# A nanobody against a Photobacterium DUF4303 protein

The binder covered a mixed surface on a DUF4303 domain-containing protein from Photobacterium, where aromatic and aliphatic side chains from helices lay beside acidic loop residues and the C-terminal end of the chain. The binder was a nanobody (VHH) of 119 residues. All structures and binding outcomes here were computed, and none was measured.

Target sequence: MNKLLFEKKLYDTFFIYINDITTEFNTVCGFALTIDSDFSIISPAFDLEENYIDNYNNDPSDYIYYRWSPGEWSYELYKSSIFNEVNFLLSELNKNYDDSSIFKNDIIDCISNVYNKLRINNVVSKNTILSFTITDTDEYEYEYELKVIYSGNRKKDYEQFYKWVLEL

Starting nanobody: QVQLQESGGGLVQAGGSLRLSCAASGSISSMRRMGWYRQAPGKLRELVAAINILSQTKYADSVKGRFTISRDNAKNTVYLQMNSLKAEDTAVYYCNAVPLYSPRTGGYWGQGTQVTVSS

The two are predicted to dock like this:
């Protein structure tokens, strides 16, 4: 079991997921993967434009938070069973690692590569953002989120996220 | 839920110093922004100093060069070192913390600590 097999399965799975969701829903403005802090389960999320507009209207001063935070999005875990094989491969890949930091770095590199490939292959429209969240994040895991978001989004969009995260 | 408790306020002569502390009931390493605000009687609450997750800082113009915000993640505490205090620094000082996955309006506030600067 190697990380390239995991990366390919993740890309193929998320590609299928995105196409399925955009066939079912008309106004998807964001997709995300989420992962727990132990890196044991990857789950999908997506947001509809109407939900983002409602959040914006209720709290316009924090619009960047609502745009990038899957916890505020329309759907979390919807049709997540398509990721069952991805999560099996994730658990099998973990068995090859003695150091959890090296495992997490490798998984973040895989997710970053998937996000970049989805963007450059135009799998999502240019106005649809690709967010990423680690549950129970600390400062180290936060840099992981920045790396993934950098890889999957246009410069103006990931700079918006950076501005919000680092806002003084 | 994180609870914030300010301490270190009191009465001080103009030109003196105080160090305020804000002790959190949980980890502050996941706070994207922590800050100190102050409110004098009849005035709006105003930002004094803020520190983000990368320890970059911002200060109100009225306190630049006199006040320093810092944090100690191991102690779950944020500090405001206040030097060269002036009568106009007299206010209730509040600690604020905004978690990484929260809007600014979803942050936590302390109950405040009084700072009184006498001439």
């Amino acid at each position: 079991m190697n990380k390239l097999l995991f990366e390919k399965k993740l890309y193929d799975t998320f590609f299928i997921y995105i196409n399925d969701i955009t066939t079912e829903f008309n106004t998807v403005c964001g997709f995300a993967l989420t992962i727990d802090s132990d890196f044991s389960i990857i789950s999908p999320a997506f947001d509809l434009e109407e939900n983002y507009i409602d959040n914006y209207n209720n709290d316009p001063s924090d619009y960047i938070y609502y745009r990038w935070s899957p916890g505020e999005w329309s759907y979390e875990l919807y049709k997540s069973s398509i990721f069952n094989e991805v999560n099996f491969l994730l658990s099998e890949l973990n068995k090859n690692y003695d150091d959890s930091s090296i495992f997490k770095n490798d998984i973040i590199d895989c997710i970053s590569n998937v996000y970049n490939k989805l963007r450059i292959n135009n799998v999502v429209s240019k106005n649809t953002i690709l967010s990423f969240t680690i549950t129970d994040t600390d400062e180290y895991e936060y840099e992981y989120e920045l790396k993934v978001i950098y890889s999957g989004n246009r410069k103006k969009d990931y700079e918006q996220f950076y501005k919000w995260v680092l806002e003084l | 839920q994180v609870q914030l408790q300010e301490s270190g306020g009191g009465l001080v002569q103009a030109g003196g110093s105080l160090r305020l502390s804000c002790a959190a009931s949980g980890s502050i390493s996941s706070m994207r922004r922590m800050g100190w605000y102050r409110q004098a009687p009849g005035k709006l609450r105003e930002l004094v100093a803020a520190i983000n997750i990368l320890s970059q800082t911002k200060y109100a113009d009225s306190v630049k060069g006199r006040f320093t915000i810092s944090r100690d993640n191991a102690k779950n505490t944020v500090y405001l070192q206040m030097n060269s205090l002036k009568a106009e620094d007299t206010a209730v000082y509040y600690c604020n913390a905004v978690p990484l996955y929260s809007p600014r309006t979803g942050g936590y506030w302390g109950q405040g600590t009084q700072v009184t600067v006498s001439s």

Numbering runs sequentially along each chain and follows no antibody scheme. Each candidate carried one replacement in the nanobody and was compared with the reference, the best design up to that point. The starting nanobody was the first reference.

## The CDR loops at the helices and C-terminal tail

The interaction between the target and the P103L variant was predicted to suffer. In CDR3, P103 had rested against the target's D62 and Y65, whereas the leucine candidate could not be placed reliably. Proline restrains the backbone and offers a compact ring to an aromatic neighbour, and leucine probably supplied neither feature.

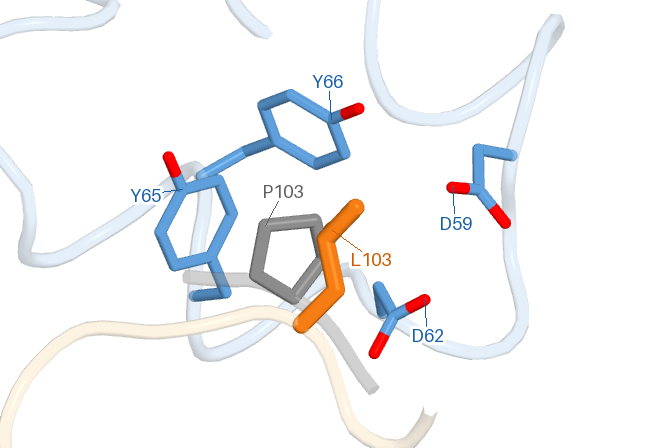
P103L near the target's D59, D62, Y65 and Y66, with the old side chain in gray, the new one in orange and target residues in blue. In every panel, a dashed line is a polar contact in that particular model; some don't hold up in repeat predictions, and the text doesn't count them.

R32H greatly weakened predicted affinity for the target. R32, in CDR1, had lain against the target's W164 and hydrogen-bonded to its backbone. With histidine, no dependable binding mode emerged. The shorter, mostly neutral side chain presumably could not combine arginine's reach with its hydrogen bonding.

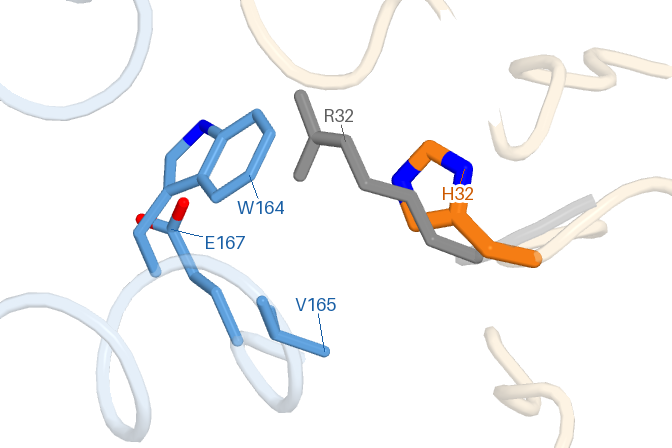
R32H laid onto the earlier design's pose, with the target's W164, V165 and E167.

Carrying A50W, the binder was far poorer than the reference in modelled binding. A50 of CDR2 had only grazed the target's terminal L168, and the candidate's placement was uncertain. A bulky indole may have crowded the space that the target's tail occupied.

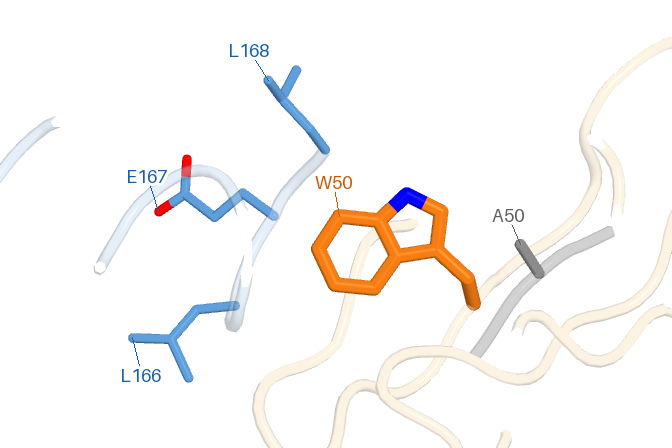
A50W beside the target's L166, E167 and L168.

The predicted interaction suffered with R33W. This CDR1 arginine had leaned on the target's L168, and the tryptophan version gave no trustworthy complex. A flexible, positive side chain plausibly suited the acidic chain end better than a rigid ring system.

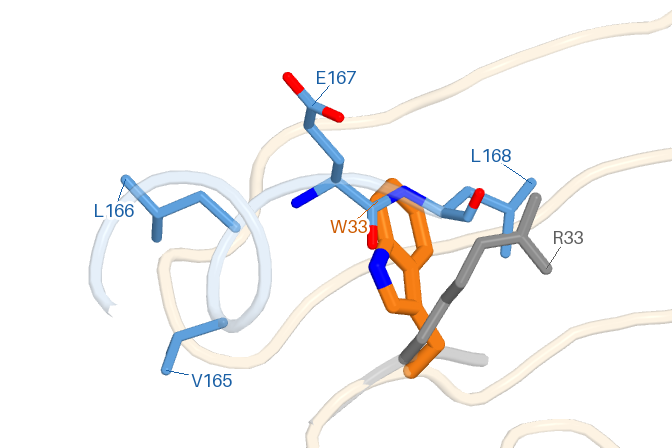
R33W with the target's V165, L166, E167 and L168.

R104P weakened computed affinity. R104, in CDR3, had formed a backbone hydrogen bond to the target's D62 and a salt bridge with its E167. The proline candidate had no well-defined pose. Proline removes the charge and also restricts the backbone, so either effect could have been responsible. The starting nanobody remained the reference.

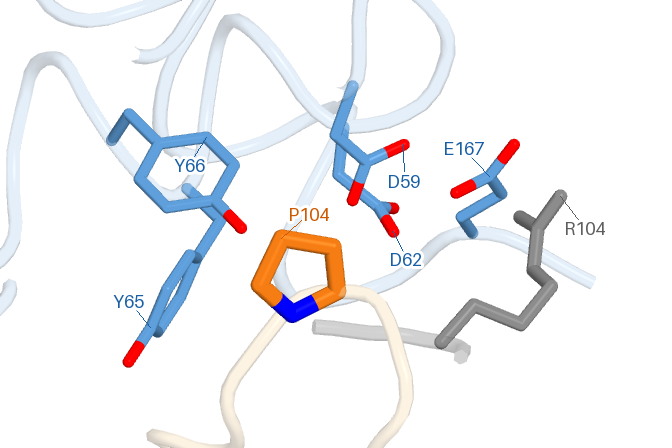
R104P superimposed on the earlier design's pose, with the target's D59, D62, Y65, Y66 and E167.

## CDR3 and the aromatic surface

With P99S, the binder was greatly improved in predicted binding, and this candidate became the reference. P99 in CDR3 had made no lasting contact with the target, and serine only brushed the target's W164. However, the binder's Y101 gained a backbone hydrogen bond to the target's Y65. The benefit therefore seemed indirect: releasing the proline's constraint may have let the loop settle against the target.

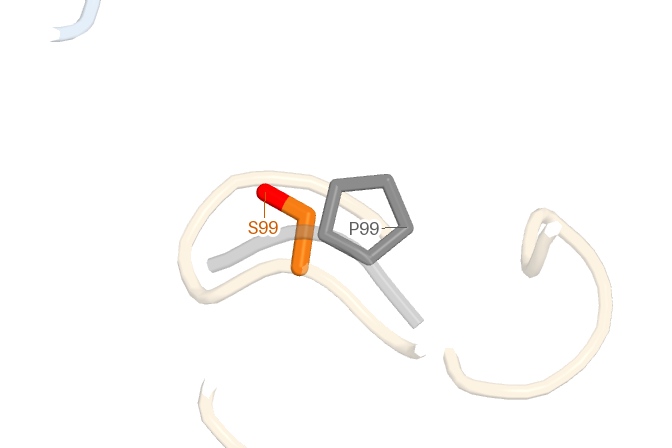
P99S, with no target residue near enough to be drawn.

The modelled interaction was essentially unaffected by S102A, which was not retained. Serine and alanine at this CDR3 position both made only glancing contact with the target's Y65 and W164. The hydroxyl apparently contributed little.

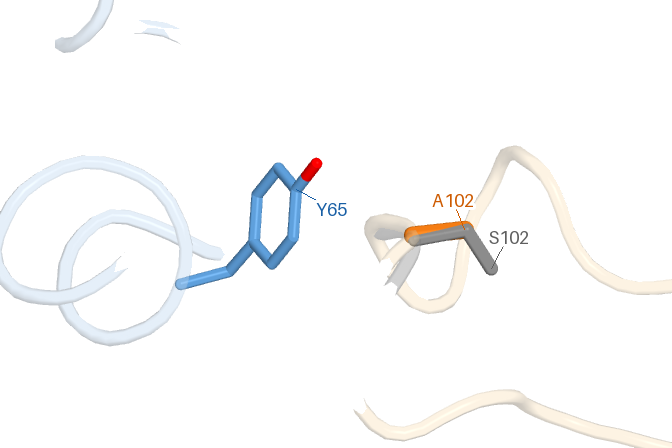
S102A next to the target's Y65.

L100P improved predicted affinity and joined P99S in the reference. In CDR3, leucine had packed against the target's Y142 and V165, whereas proline sat against its Y140 and W164. The target's Y140 also gained a backbone-to-backbone hydrogen bond with the binder's S29, along with packing from the binder's R32 and Y101. In exchange, Y101 lost its hydrogen bond to the target's E145.

The compact ring appeared to favor an arrangement in which CDR1 and CDR3 gathered around the target's Y140. Proline's value thus depended on position, since removing it one residue earlier had also helped.

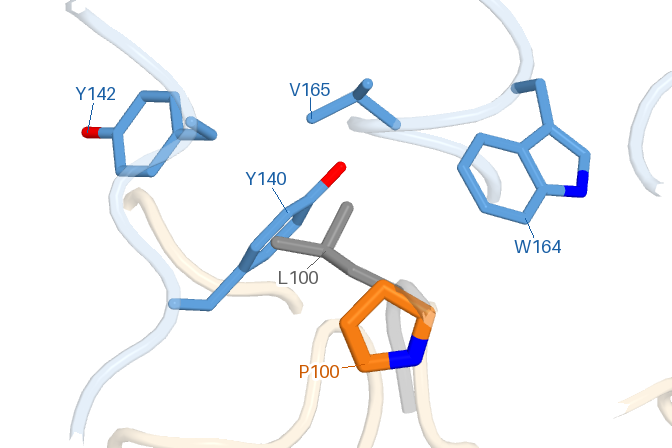
L100P among the target's Y140, Y142, W164 and V165.

Carrying S102T, the binder was about level with the reference in computed binding, so serine stayed. The light touch of S102 on the target's Y65 became a hydrogen bond involving the backbone, without any evident benefit. Together with the alanine result, this suggested a CDR3 position tolerant of small side chains.

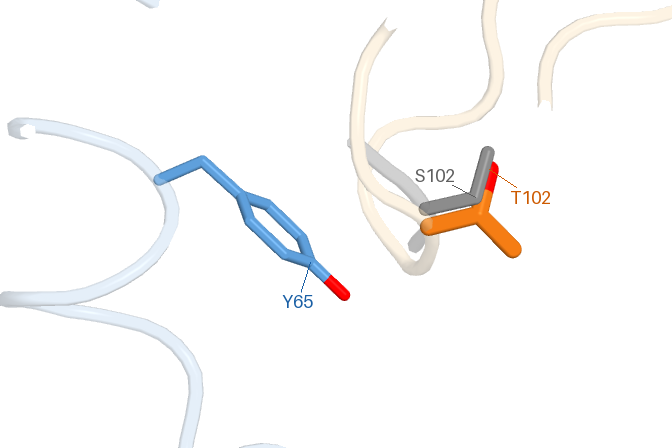
S102T next to the target's Y65.

The interaction with the P103V variant was predicted to suffer badly. P103 had packed against the target's Y65, and valine left the complex poorly determined. Valine is close to proline in size, so leucine's bulk was unlikely to be the whole explanation for the earlier loss. Both results pointed to the proline ring and the turn it imposed on CDR3.

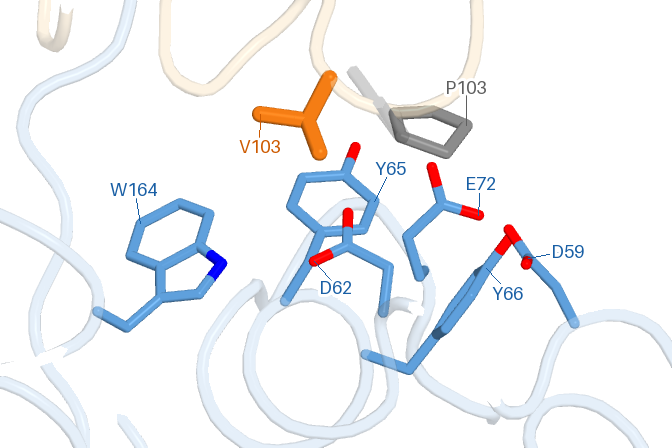
P103V with the target's D59, D62, Y65, Y66, E72 and W164.

## CDR1 and CDR2 around the target's Y140 and L166

S29D sharply weakened predicted affinity. S29 in CDR1 had shared a main-chain hydrogen bond with the target's Y140, and the aspartate candidate found no convincing pose. Aspartate could in principle keep that bond, but a larger, charged side chain may have fitted poorly where the backbones met. Repulsion from the target's D138 and E139 may have added to the cost.

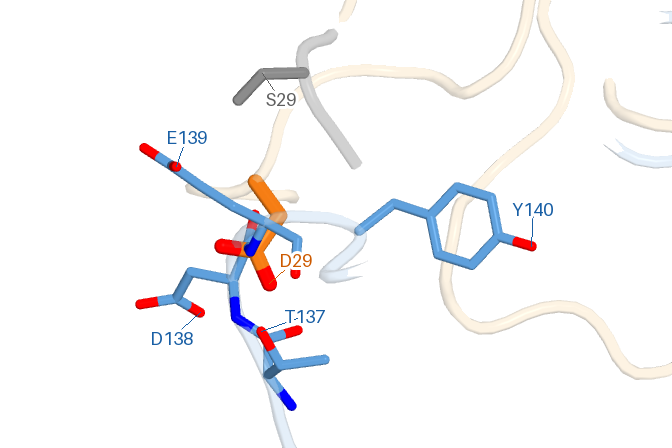
S29D laid onto the earlier design's pose, with the target's T137, D138, E139 and Y140.

With R32L, the binder was severely impaired in modelled binding. By then, CDR1's R32 packed against the target's Y140 and W164, hydrogen-bonded to the W164 backbone and formed a salt bridge with E167. The leucine variant could not be positioned with confidence. Leucine offers only nonpolar surface, and, as with histidine, the likely problem was losing a long side chain with a charged, hydrogen-bonding tip.

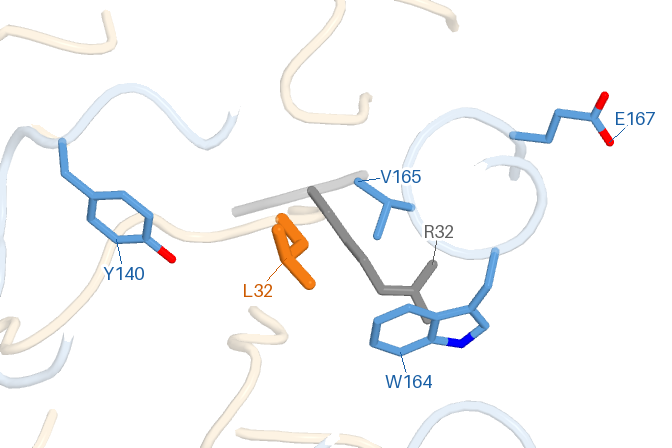
R32L with the target's Y140, W164, V165 and E167.

The computed interaction suffered heavily with L54N. L54 in CDR2 had nestled against the target's Y142 and L166, while asparagine yielded no reliable arrangement. A polar amide of similar size was probably a poor partner for this hydrophobic patch. The reference still carried only P99S/L100P.

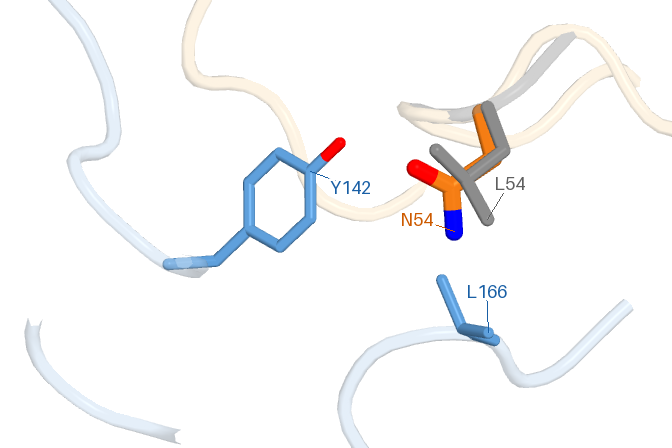
L54N superimposed on the earlier design's pose, with the target's Y142 and L166.

## The C-terminal side of CDR3

T105V strongly reduced predicted affinity and was set aside. T105 had just reached the target's D59, and valine made no persistent contact. The pose shifted, and the binder's P100 lost its packing against the target's W164. Because valine nearly matches threonine in shape, the hydroxyl may have helped organize the loop, although the faint target contact did not itself explain so large a loss.

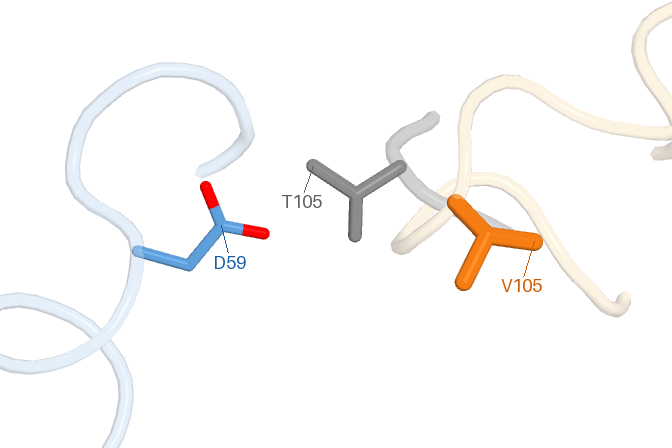
T105V near the target's D59.

Carrying G107D, the binder was improved in predicted binding, and the reference became P99S/L100P/G107D. Neither glycine nor aspartate held a contact with the target, but the binder's R104 gained packing against the target's D62. Replacing a flexible glycine may have steadied CDR3. The contacts left the mechanism unsettled.

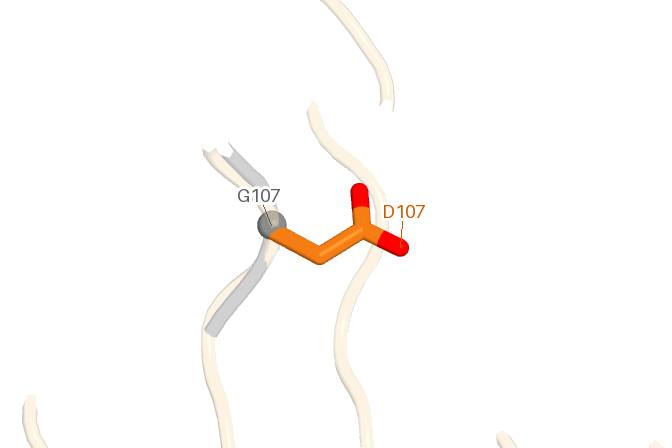
G107D, with no target residue within drawing range.

## The target's D138–E145 stretch

The interaction with the S29R variant was predicted to suffer greatly, and serine was kept. Arginine at this CDR1 position preserved the backbone bond to the target's Y140 and added packing and a salt bridge with its E139. The binder's R33 also gained contact with the target's L168, but the binder's P100 came away from the target's W164.

An exposed salt bridge may have been worth less than that lost packing. Since both charges fared badly at position 29, a small, neutral side chain seemed to matter more than charge complementarity.

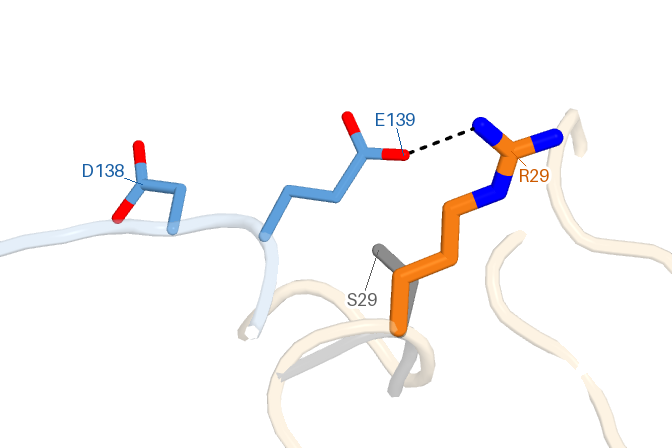
S29R beside the target's D138 and E139.

P100Y greatly weakened modelled affinity and was not adopted. Proline had rested on the target's Y140 and W164. Tyrosine instead lay against its Y142, E145 and V165 and hydrogen-bonded to E145, while the binder's P103 gained packing on the target's D62. Meanwhile, CDR1 lost the S27 hydrogen bond to the target's D138 backbone, as well as the S29 bond and R32 packing with the target's Y140.

Tyrosine had returned to roughly the site used by leucine. Both larger residues therefore seemed to disfavor the arrangement around the target's Y140 that proline supported.

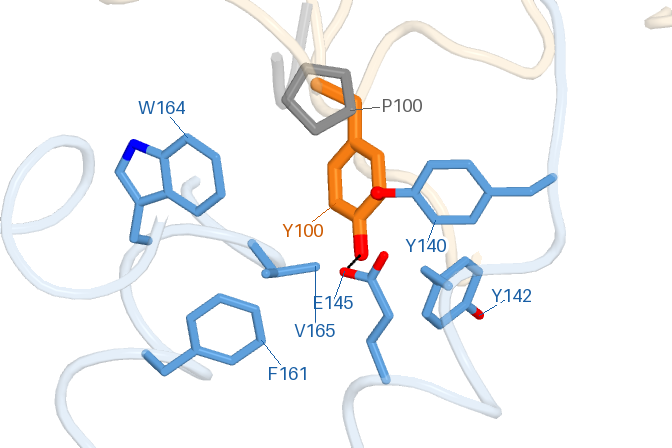
P100Y among the target's Y140, Y142, E145, F161, W164 and V165.

## What the surface favored

The best design carried P99S/L100P/G107D, all in CDR3. Its predicted binding was far better than that of the starting nanobody, and its interface was modelled with confidence.

Final nanobody: QVQLQESGGGLVQAGGSLRLSCAASGSISSMRRMGWYRQAPGKLRELVAAINILSQTKYADSVKGRFTISRDNAKNTVYLQMNSLKAEDTAVYYCNAVSPYSPRTGDYWGQGTQVTVSS

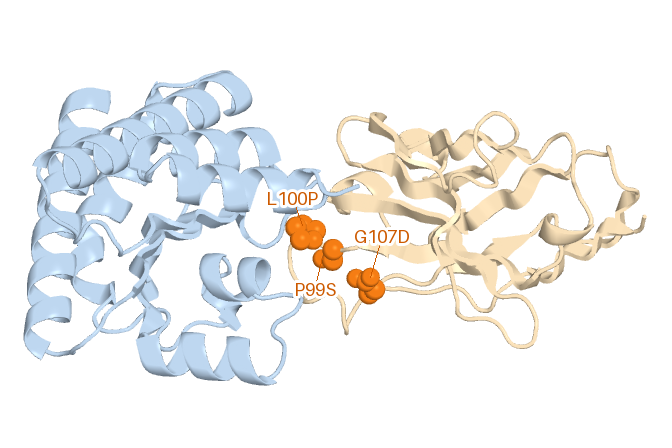
The final complex, with the target in pale blue, the binder in pale orange and side chains that differ from the start as orange spheres.

The predictions favored a binder centred on the target's Y140 and W164. The binder's P100 and R32 packed against both, and R32 also bonded to the W164 backbone and paired with the target's E167. Small, neutral S29 accompanied a backbone bond to the target's Y140. The binder's Y101 packed on the target's T137 and Y140 and hydrogen-bonded to its Y65 and I134, though this tyrosine was never replaced.

On one flank, the models preferred hydrophobic L54 against the target's Y142 and L166, with small A50 and flexible R33 near the target's tail. The binder's S27, N52, I53 and K58 also made contacts but went untested. On the other flank, the models preferred proline at binder position 103 against the target's Y65 and Y66, and arginine at 104 against its D62 and E167. Serine at 99, threonine at 105 and aspartate at 107 probably acted through the shape of CDR3, while position 102 accepted serine, alanine or threonine.

The predictions disfavored tryptophan beside the target's tail, charge at binder position 29, a polar residue at 54, large side chains at 100, and loss of R32, P103, R104 or the T105 hydroxyl. New salt bridges and hydrogen bonds brought no predicted advantage when they came at the expense of packing on the target's Y140 or W164.